Substitutions in an antibody against a mycobacterial protein

The target is a nuclear transport factor 2 family protein from Mycobacterium sp.: MTDLAGSMGKLLAMWMDRDPQSRRSSIETYLAPDVEFRSPFGQARGYDELEKYSDFLQGKYPGTGFFVDGPVQVIGDYVRLPFVLKEHDGSTVATGQDFLRLAADGRAELMYAFFDE

The starting antibody Fv, with its heavy chain (HC) and light chain (LC) each numbered sequentially, is: VH: DVQLQESGPSLVKPSQTLSLTCSVTGDLISVHLWSWIRKFPGNRLEYMGYVRFMGGAKYNPSLKSRISITRDTSKNQYYLDLNSVTTEDTATYYCANSNLDYWGQGTLVTVSA VL: DIVLTQSPATLSVTPGNSVSLSCRASQSIDVDLHWYQQKSHESPRLLIKYGYVLESGIPSRFRGRGRGTRFRLSINSVETEDFGMYFCQQDYIFPYTFGGGTKLEIK

This is the structural model for those sequences.
Amino acid sequence: MTDLAGSMGKLLAMWMDRDPQSRRSSIETYLAPDVEFRSPFGQARGYDELEKYSDFLQGKYPGTGFFVDGPVQVIGDYVRLPFVLKEHDGSTVATGQDFLRLAADGRAELMYAFFDE
Amino acid sequence: DVQLQESGPSLVKPSQTLSLTCSVTGDLISVHLWSWIRKFPGNRLEYMGYVRFMGGAKYNPSLKSRISITRDTSKNQYYLDLNSVTTEDTATYYCANSNLDYWGQGTLVTVSA
Amino acid sequence: DIVLTQSPATLSVTPGNSVSLSCRASQSIDVDLHWYQQKSHESPRLLIKYGYVLESGIPSRFRGRGRGTRFRLSINSVETEDFGMYFCQQDYIFPYTFGGGTKLEIK
């Protein structure tokens, strides 16, 4: 299908996808319905709470997107996903990494976001 | 809900510094970016700049050397300083949050000798 | 800077009729375009965010559409409280910018 780095890039892109229909489609494609998400800014369980968290991020960081920022590492069902948050003018806002557990169908069922301060 | 209120002088002389305060009340947990916008006579709006809750500010390049936006988180206040004003800085000044869905009521500042 | 060009500058309408307002960006801003209403001596009020997402509490007669460089705000069956100024605004690339506005007035 798609390679893991490509899939993880599309997963990251959903956070700042400002088209709500496209965002919901991406969420359903890359995350399990019972996904548990946590970050320093809050947590979300399931699709509806993920969308509210994405709304929060979009308000906090207008004109930005998340991108893969290095090698994606895999151990069994677990993924370490380095990311960068960038403004559209190219400037870096934040960096960090996500820790994911993948379900049998390849969708993320657990996602913890760690920001480099 | 969040409420914003501008305060400061309504009349400033040319070459002086315009200083305004935005006082924020209500649910602060969701507010992360604070903006100043001004509306000139003739209905032209200009986004002046912002400061993030966790630091970092950006200023419209048209104002870069004259503008400063700062905060005092202990008072829930955000400040606009605009140096070396001219009559062309006469405008209604608004503070606003992130997505510009909460605005203060606006304060008219006239720059006149 | 991204220039937002609004047209027409003034739009006269009889209440009950429908209107459409235009906002054109000088380069693609994807969906990062927002619409505001401002009545005399009031603060702007957000109507539509991200091209077409209706803000909570805004009547369903307001509808936005567009992506890229061309955006429209429609008002079906204009009501007397709808008269005033309408502005588009982009937050895709800093500095964020506003359009010059469209005045909606009674015919």

Every structure and outcome here comes from computation, and none from measurement.

We begin with LC Tyr50→Ile, in CDR-L2, where the tyrosine rests against target Arg18. This substitution is predicted to be highly detrimental to binding, and the mutant has no reliable docked structure. Isoleucine probably cannot replace the flat ring as a surface for arginine. The starting design remains our parent, the best design so far.

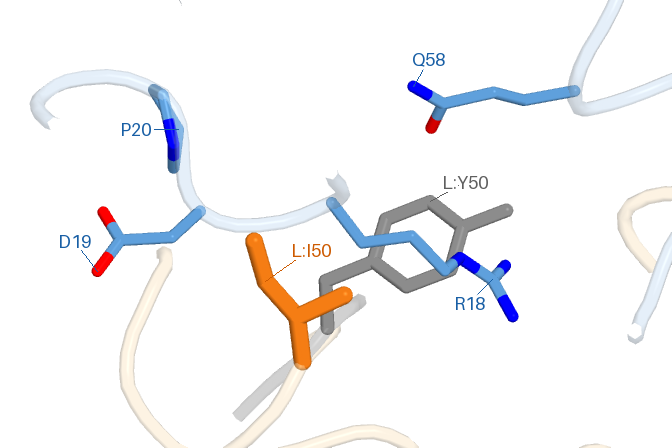
LC Tyr50→Ile near target Arg18, Asp19, Pro20 and Gln58, with the old side chain gray, the new one orange and target residues blue. These views use one predicted model apiece and draw its polar contacts as dashes; the text goes by what most predictions agree on, which may be fewer bonds.

Next comes HC Arg52→Gln + Ser98→Thr. The arginine, in CDR-H2, hydrogen-bonds to the backbone of target Lys60, lies against Tyr61 and forms a salt bridge with Glu87. The serine, in CDR-H3, hydrogen-bonds to the backbone of target Gly59. Relative to the parent, modelled binding falls sharply, and the placement becomes uncertain. Losing arginine's reach and charge is a plausible cause, though the pair cannot establish that.

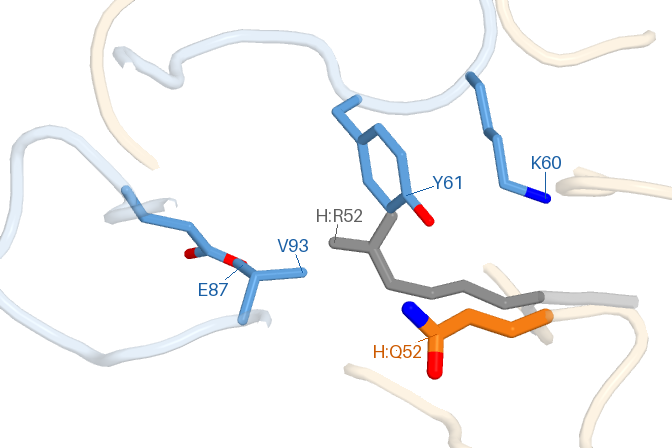
HC Arg52→Gln, overlaid on the parent's pose, near target Lys60, Tyr61 and Glu87.

In LC Asp32→Thr + Tyr96→Arg, the CDR-L1 aspartate only grazes target Arg18, Gly63 and His88, while the CDR-L3 tyrosine sits against target Pro62. Under this pair, predicted binding is far worse, with no dependable pose. Either change could be responsible.

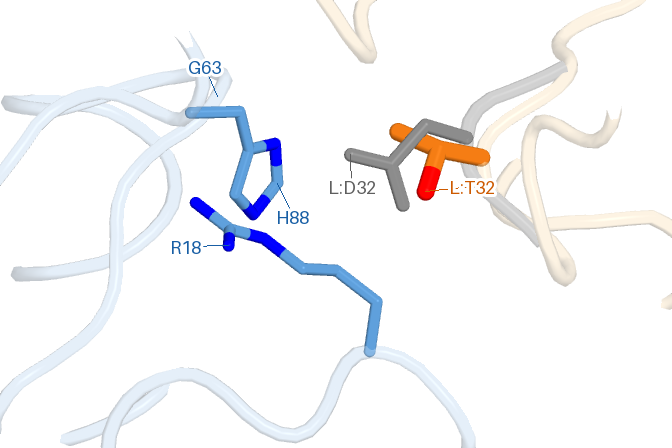
LC Asp32→Thr, overlaid on the parent's pose, near target Arg18, Gly63 and His88.

Now take LC Tyr96→Arg alone, again replacing the ring on target Pro62. The mutant is expected to lose a great deal of affinity, and it too fails to dock convincingly. So this substitution is enough to do the damage. Proline stacks well on aromatic rings and offers nothing to a charge, which may be why.

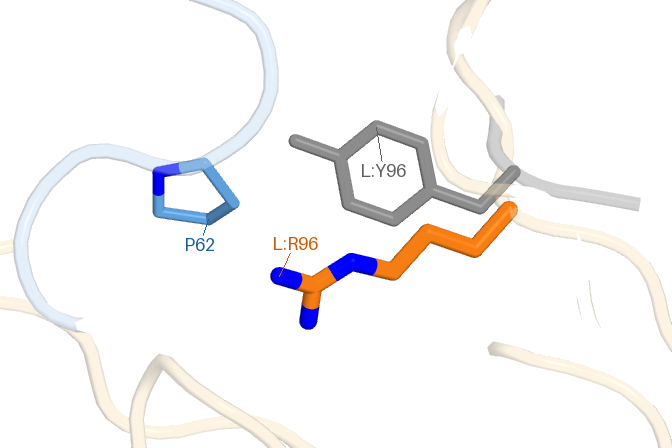
LC Tyr96→Arg beside target Pro62.

HC Leu33→Gln + LC Tyr50→Gly changes a CDR-H1 leucine that also touches target Pro62, along with the tyrosine on target Arg18. The combination is predicted to be very harmful, leaving no trustworthy complex. Both changes give up packing surface, and we cannot divide the blame.

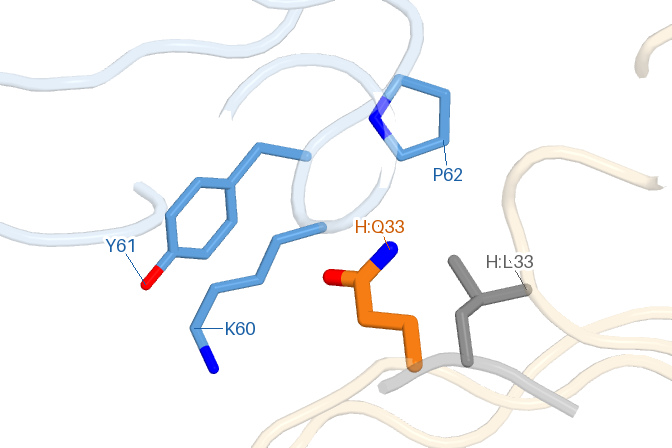
HC Leu33→Gln near target Lys60, Tyr61 and Pro62.

HC Met54→Glu replaces a CDR-H2 residue with no consistent hold on the target. What it does to computed binding is improve it. The glutamate forms a salt bridge with target Lys60, so the likely gain is an opposite charge placed within the lysine's reach. This mutant becomes the parent.

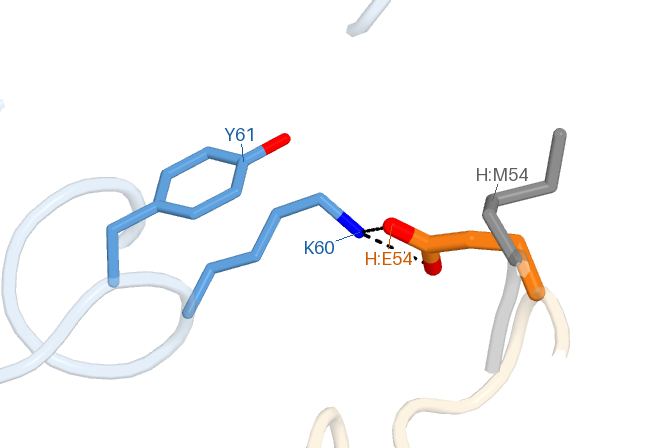
HC Met54→Glu near target Lys60 and Tyr61.

HC Tyr50→Asn + Glu54→Asp alters that bridging glutamate and a CDR-H2 tyrosine that just brushes target Glu87. Here predicted binding is much worse, and the pose is unresolved. Aspartate keeps the charge but may be too short for target Lys60. Alternatively, a small polar asparagine may fill the tyrosine's space poorly.

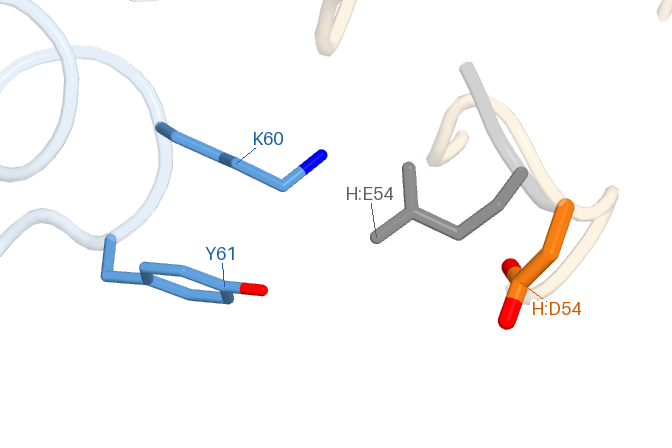
HC Glu54→Asp, overlaid on the parent's pose, near target Lys60 and Tyr61.

With LC Tyr92→Ile + Ile93→Pro, we change two CDR-L3 neighbors that both lean on target His88. The model gives a large loss in affinity and no credible placement. One change removes a ring and the other constrains the backbone, so either might disturb how this loop meets the histidine.

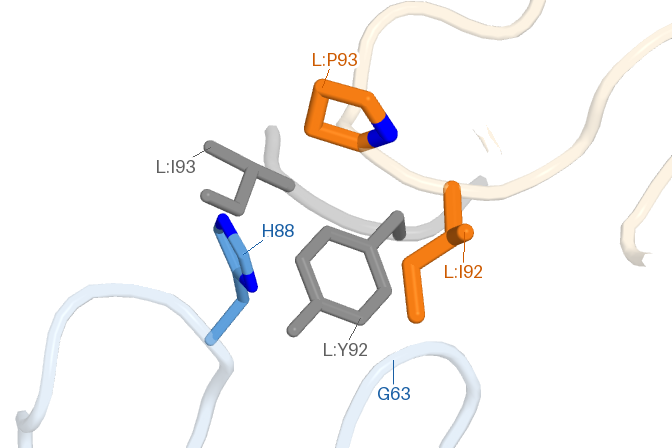
LC Tyr92→Ile + Ile93→Pro near target Gly63 and His88.

HC Tyr50→Leu + Ser98→Thr revisits the tyrosine at the edge of target Glu87 and the serine bonded to target Gly59. This pair is predicted to be beneficial, and we carry both forward. Neither new residue keeps a steady target contact, so the contacts do not explain the gain. Threonine is evidently acceptable here, which points toward HC Arg52→Gln as the earlier culprit, although the background differs.

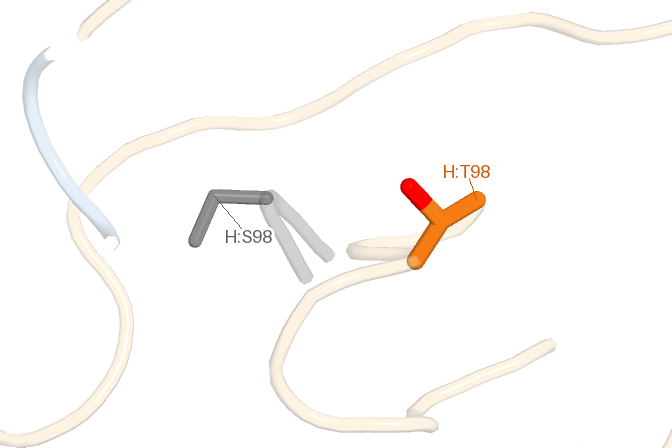
HC Ser98→Thr, with the previous parent overlaid on the mutant's pose and no target residue close enough to draw.

Consider LC Tyr52→Phe + Tyr96→Lys. The first tyrosine, in CDR-L2, hydrogen-bonds to target Asp19 and packs against both it and Pro20, while the second covers target Pro62. Computed binding drops steeply, without a settled pose. Lysine may repeat arginine's problem beside the proline, leaving the cost of the missing hydroxyl unknown.

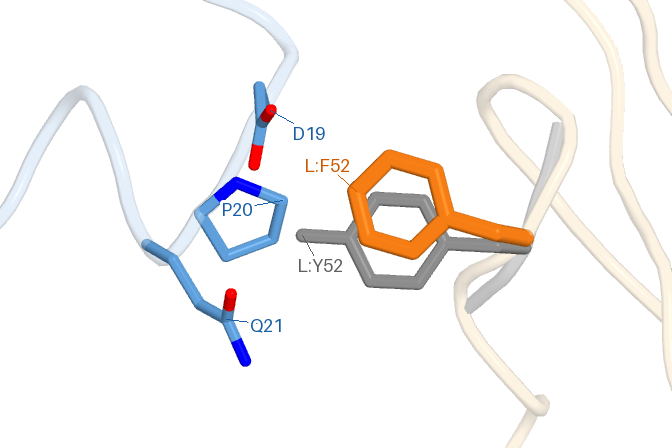
LC Tyr52→Phe, overlaid on the parent's pose, near target Asp19, Pro20 and Gln21.

HC Phe53→Ile changes a CDR-H2 residue that makes no lasting target contact. Under this substitution, predicted binding is far worse. Yet the isoleucine picks up a contact with target Lys60, so an added contact is no guarantee of improvement. Perhaps phenylalanine supports the loop that presents HC Arg52 and Glu54.

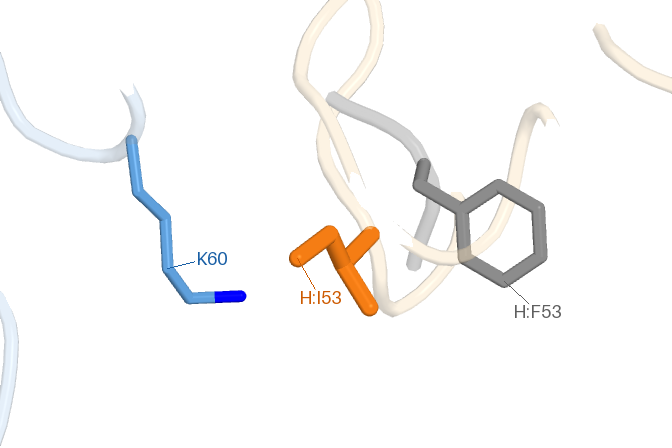
HC Phe53→Ile beside target Lys60.

LC Tyr92→Phe + Tyr96→Glu involves the rings on target His88 and Pro62, respectively. The expected result is a severe loss in affinity, and no clear docking emerges. The first change is conservative, so suspicion falls on the glutamate. Every mutant with a charge at LC position 96, of either sign, has fared badly.

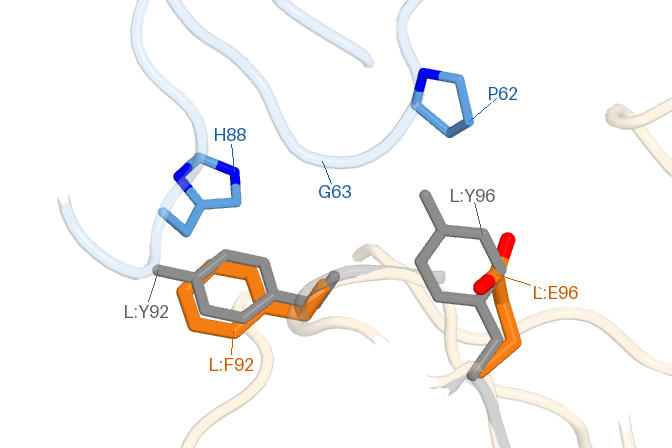
LC Tyr92→Phe + Tyr96→Glu, overlaid on the parent's pose, near target Pro62, Gly63 and His88.

LC Tyr50→Gln returns to the ring against target Arg18. Applied to this parent, it is predicted to be detrimental. Glutamine still touches the arginine, which gains salt bridges to LC Asp32 and Asp91, while LC Tyr52 loses its packing on target Asp19. The new charge pairs apparently do not make up for the ring.

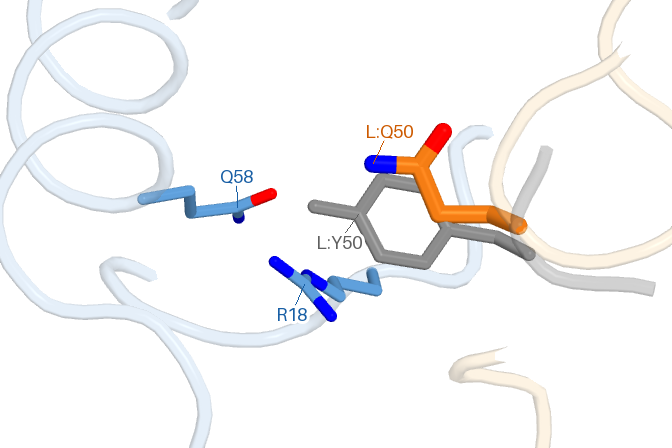
LC Tyr50→Gln near target Arg18 and Gln58.

LC Tyr50→Asp + Ile93→Phe changes the same tyrosine and the isoleucine on target His88. The pair reduces modelled binding. Phenylalanine keeps the histidine contact, and target Arg18 now forms salt bridges with LC Asp50, Asp32 and Asp91. The phenylalanine may share the blame, but every replacement of LC Tyr50 fits the idea that this arginine prefers an aromatic face.

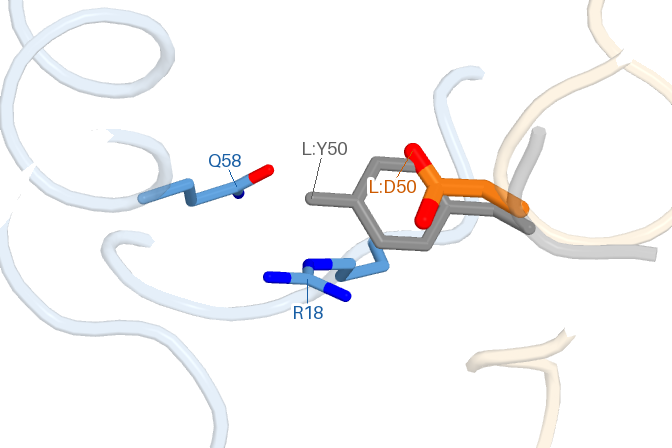
LC Tyr50→Asp near target Arg18 and Gln58.

In HC Ile29→Ser + Trp34→Val, both residues belong to CDR-H1, and neither regularly touches the target. With these substitutions, predicted binding is better, and we have a new parent. The smaller side chains also stay off the target, but HC Thr98 now packs against target Gly59. The loops may have settled differently, an indirect effect that we cannot assign to either change.

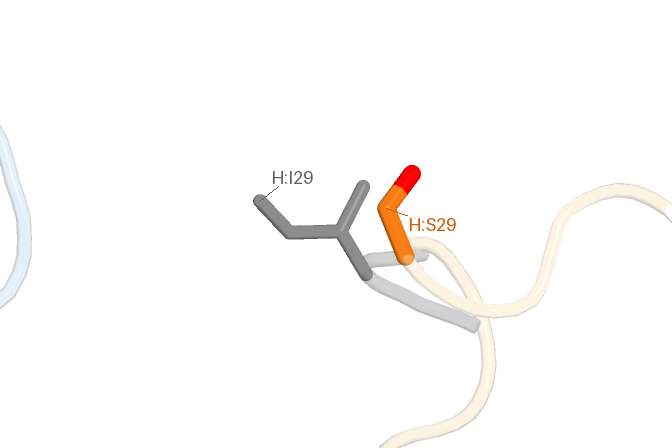
HC Ile29→Ser, with no target residue close enough to draw.

HC His32→Met replaces a CDR-H1 side chain lying against target Phe56 and Lys60. The mutant is expected to show a loss in affinity. Methionine touches the same two residues, so the contacts give no clear reason. A compact, polar ring may simply fit this helical surface better than a flexible chain.

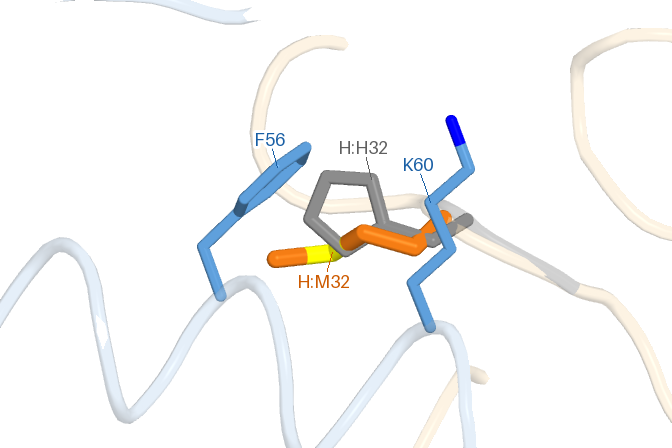
HC His32→Met near target Phe56 and Lys60.

HC Ala57→Thr + LC Tyr96→Phe pairs a CDR-H2 position that has no stable target contact with the ring on target Pro62. Together they are predicted to be about neutral, so the parent stays. Threonine remains out of contact, and phenylalanine preserves the proline packing. This suggests that the ring matters here and its hydroxyl much less.

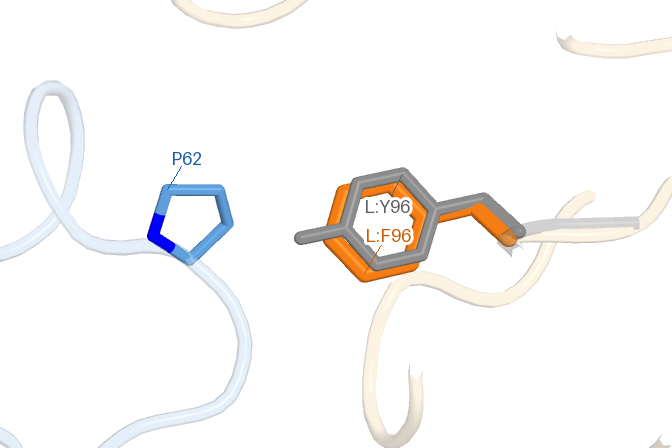
LC Tyr96→Phe beside target Pro62.

HC Thr98→Tyr enlarges the residue nestled against target Gly59. Its computed effect is to weaken binding. Tyrosine still touches the glycine, but its bulk probably suits this close approach to the target helix less well than threonine does.

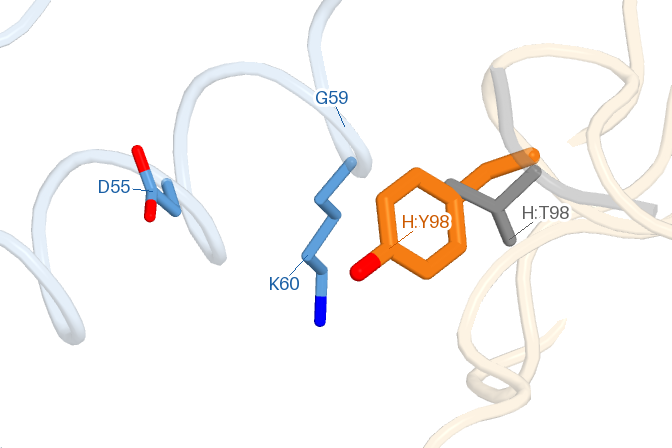
HC Thr98→Tyr near target Asp55, Gly59 and Lys60.

The best design overall carries HC Ile29→Ser + Trp34→Val + Tyr50→Leu + Met54→Glu + Ser98→Thr, with the light chain unchanged. It is predicted to bind far better than the starting design, with a confidently modelled interface.

Its sequence is: VH: DVQLQESGPSLVKPSQTLSLTCSVTGDLSSVHLVSWIRKFPGNRLEYMGLVRFEGGAKYNPSLKSRISITRDTSKNQYYLDLNSVTTEDTATYYCANTNLDYWGQGTLVTVSA VL: DIVLTQSPATLSVTPGNSVSLSCRASQSIDVDLHWYQQKSHESPRLLIKYGYVLESGIPSRFRGRGRGTRFRLSINSVETEDFGMYFCQQDYIFPYTFGGGTKLEIK

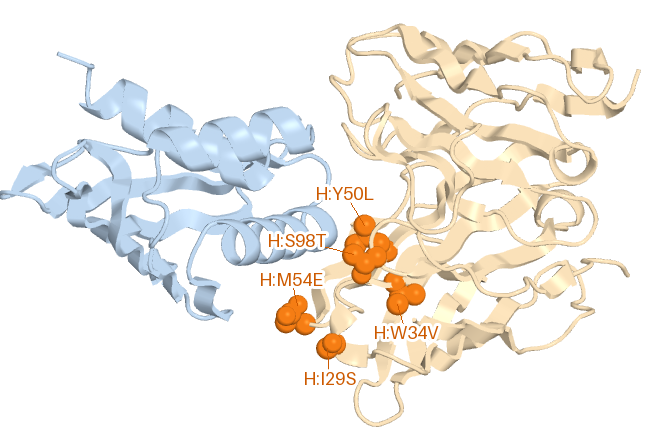
The final complex, with the target pale blue, the binder pale orange and side chains that differ from the start as orange spheres.

So what does this target want? Around its Lys60, the predictions favor glutamate at HC 54 for the salt bridge, histidine at HC 32 against the lysine and target Phe56, and arginine at HC 52 reaching the lysine's backbone and target Tyr61. Target Gly59 suits a small residue such as threonine at HC 98. Target Pro62 favors an aromatic ring at LC 96, with HC Leu33 alongside, and target Arg18 favors tyrosine at LC 50.

The best design also keeps LC Tyr92 and Ile93 on target His88, LC Tyr52 on target Asp19 and Pro20, and LC Asp91 against target Pro62 and Gly63. Salt bridges join LC Arg67 to target Asp19 and HC Lys58 to target Glu87. None of these was tested individually.

The predictions argue against charge at LC 96, a bulky ring at HC 98, and trading the ring at LC 50 for salt bridges. They also favor keeping HC Phe53, a reminder that a residue can matter without touching the target.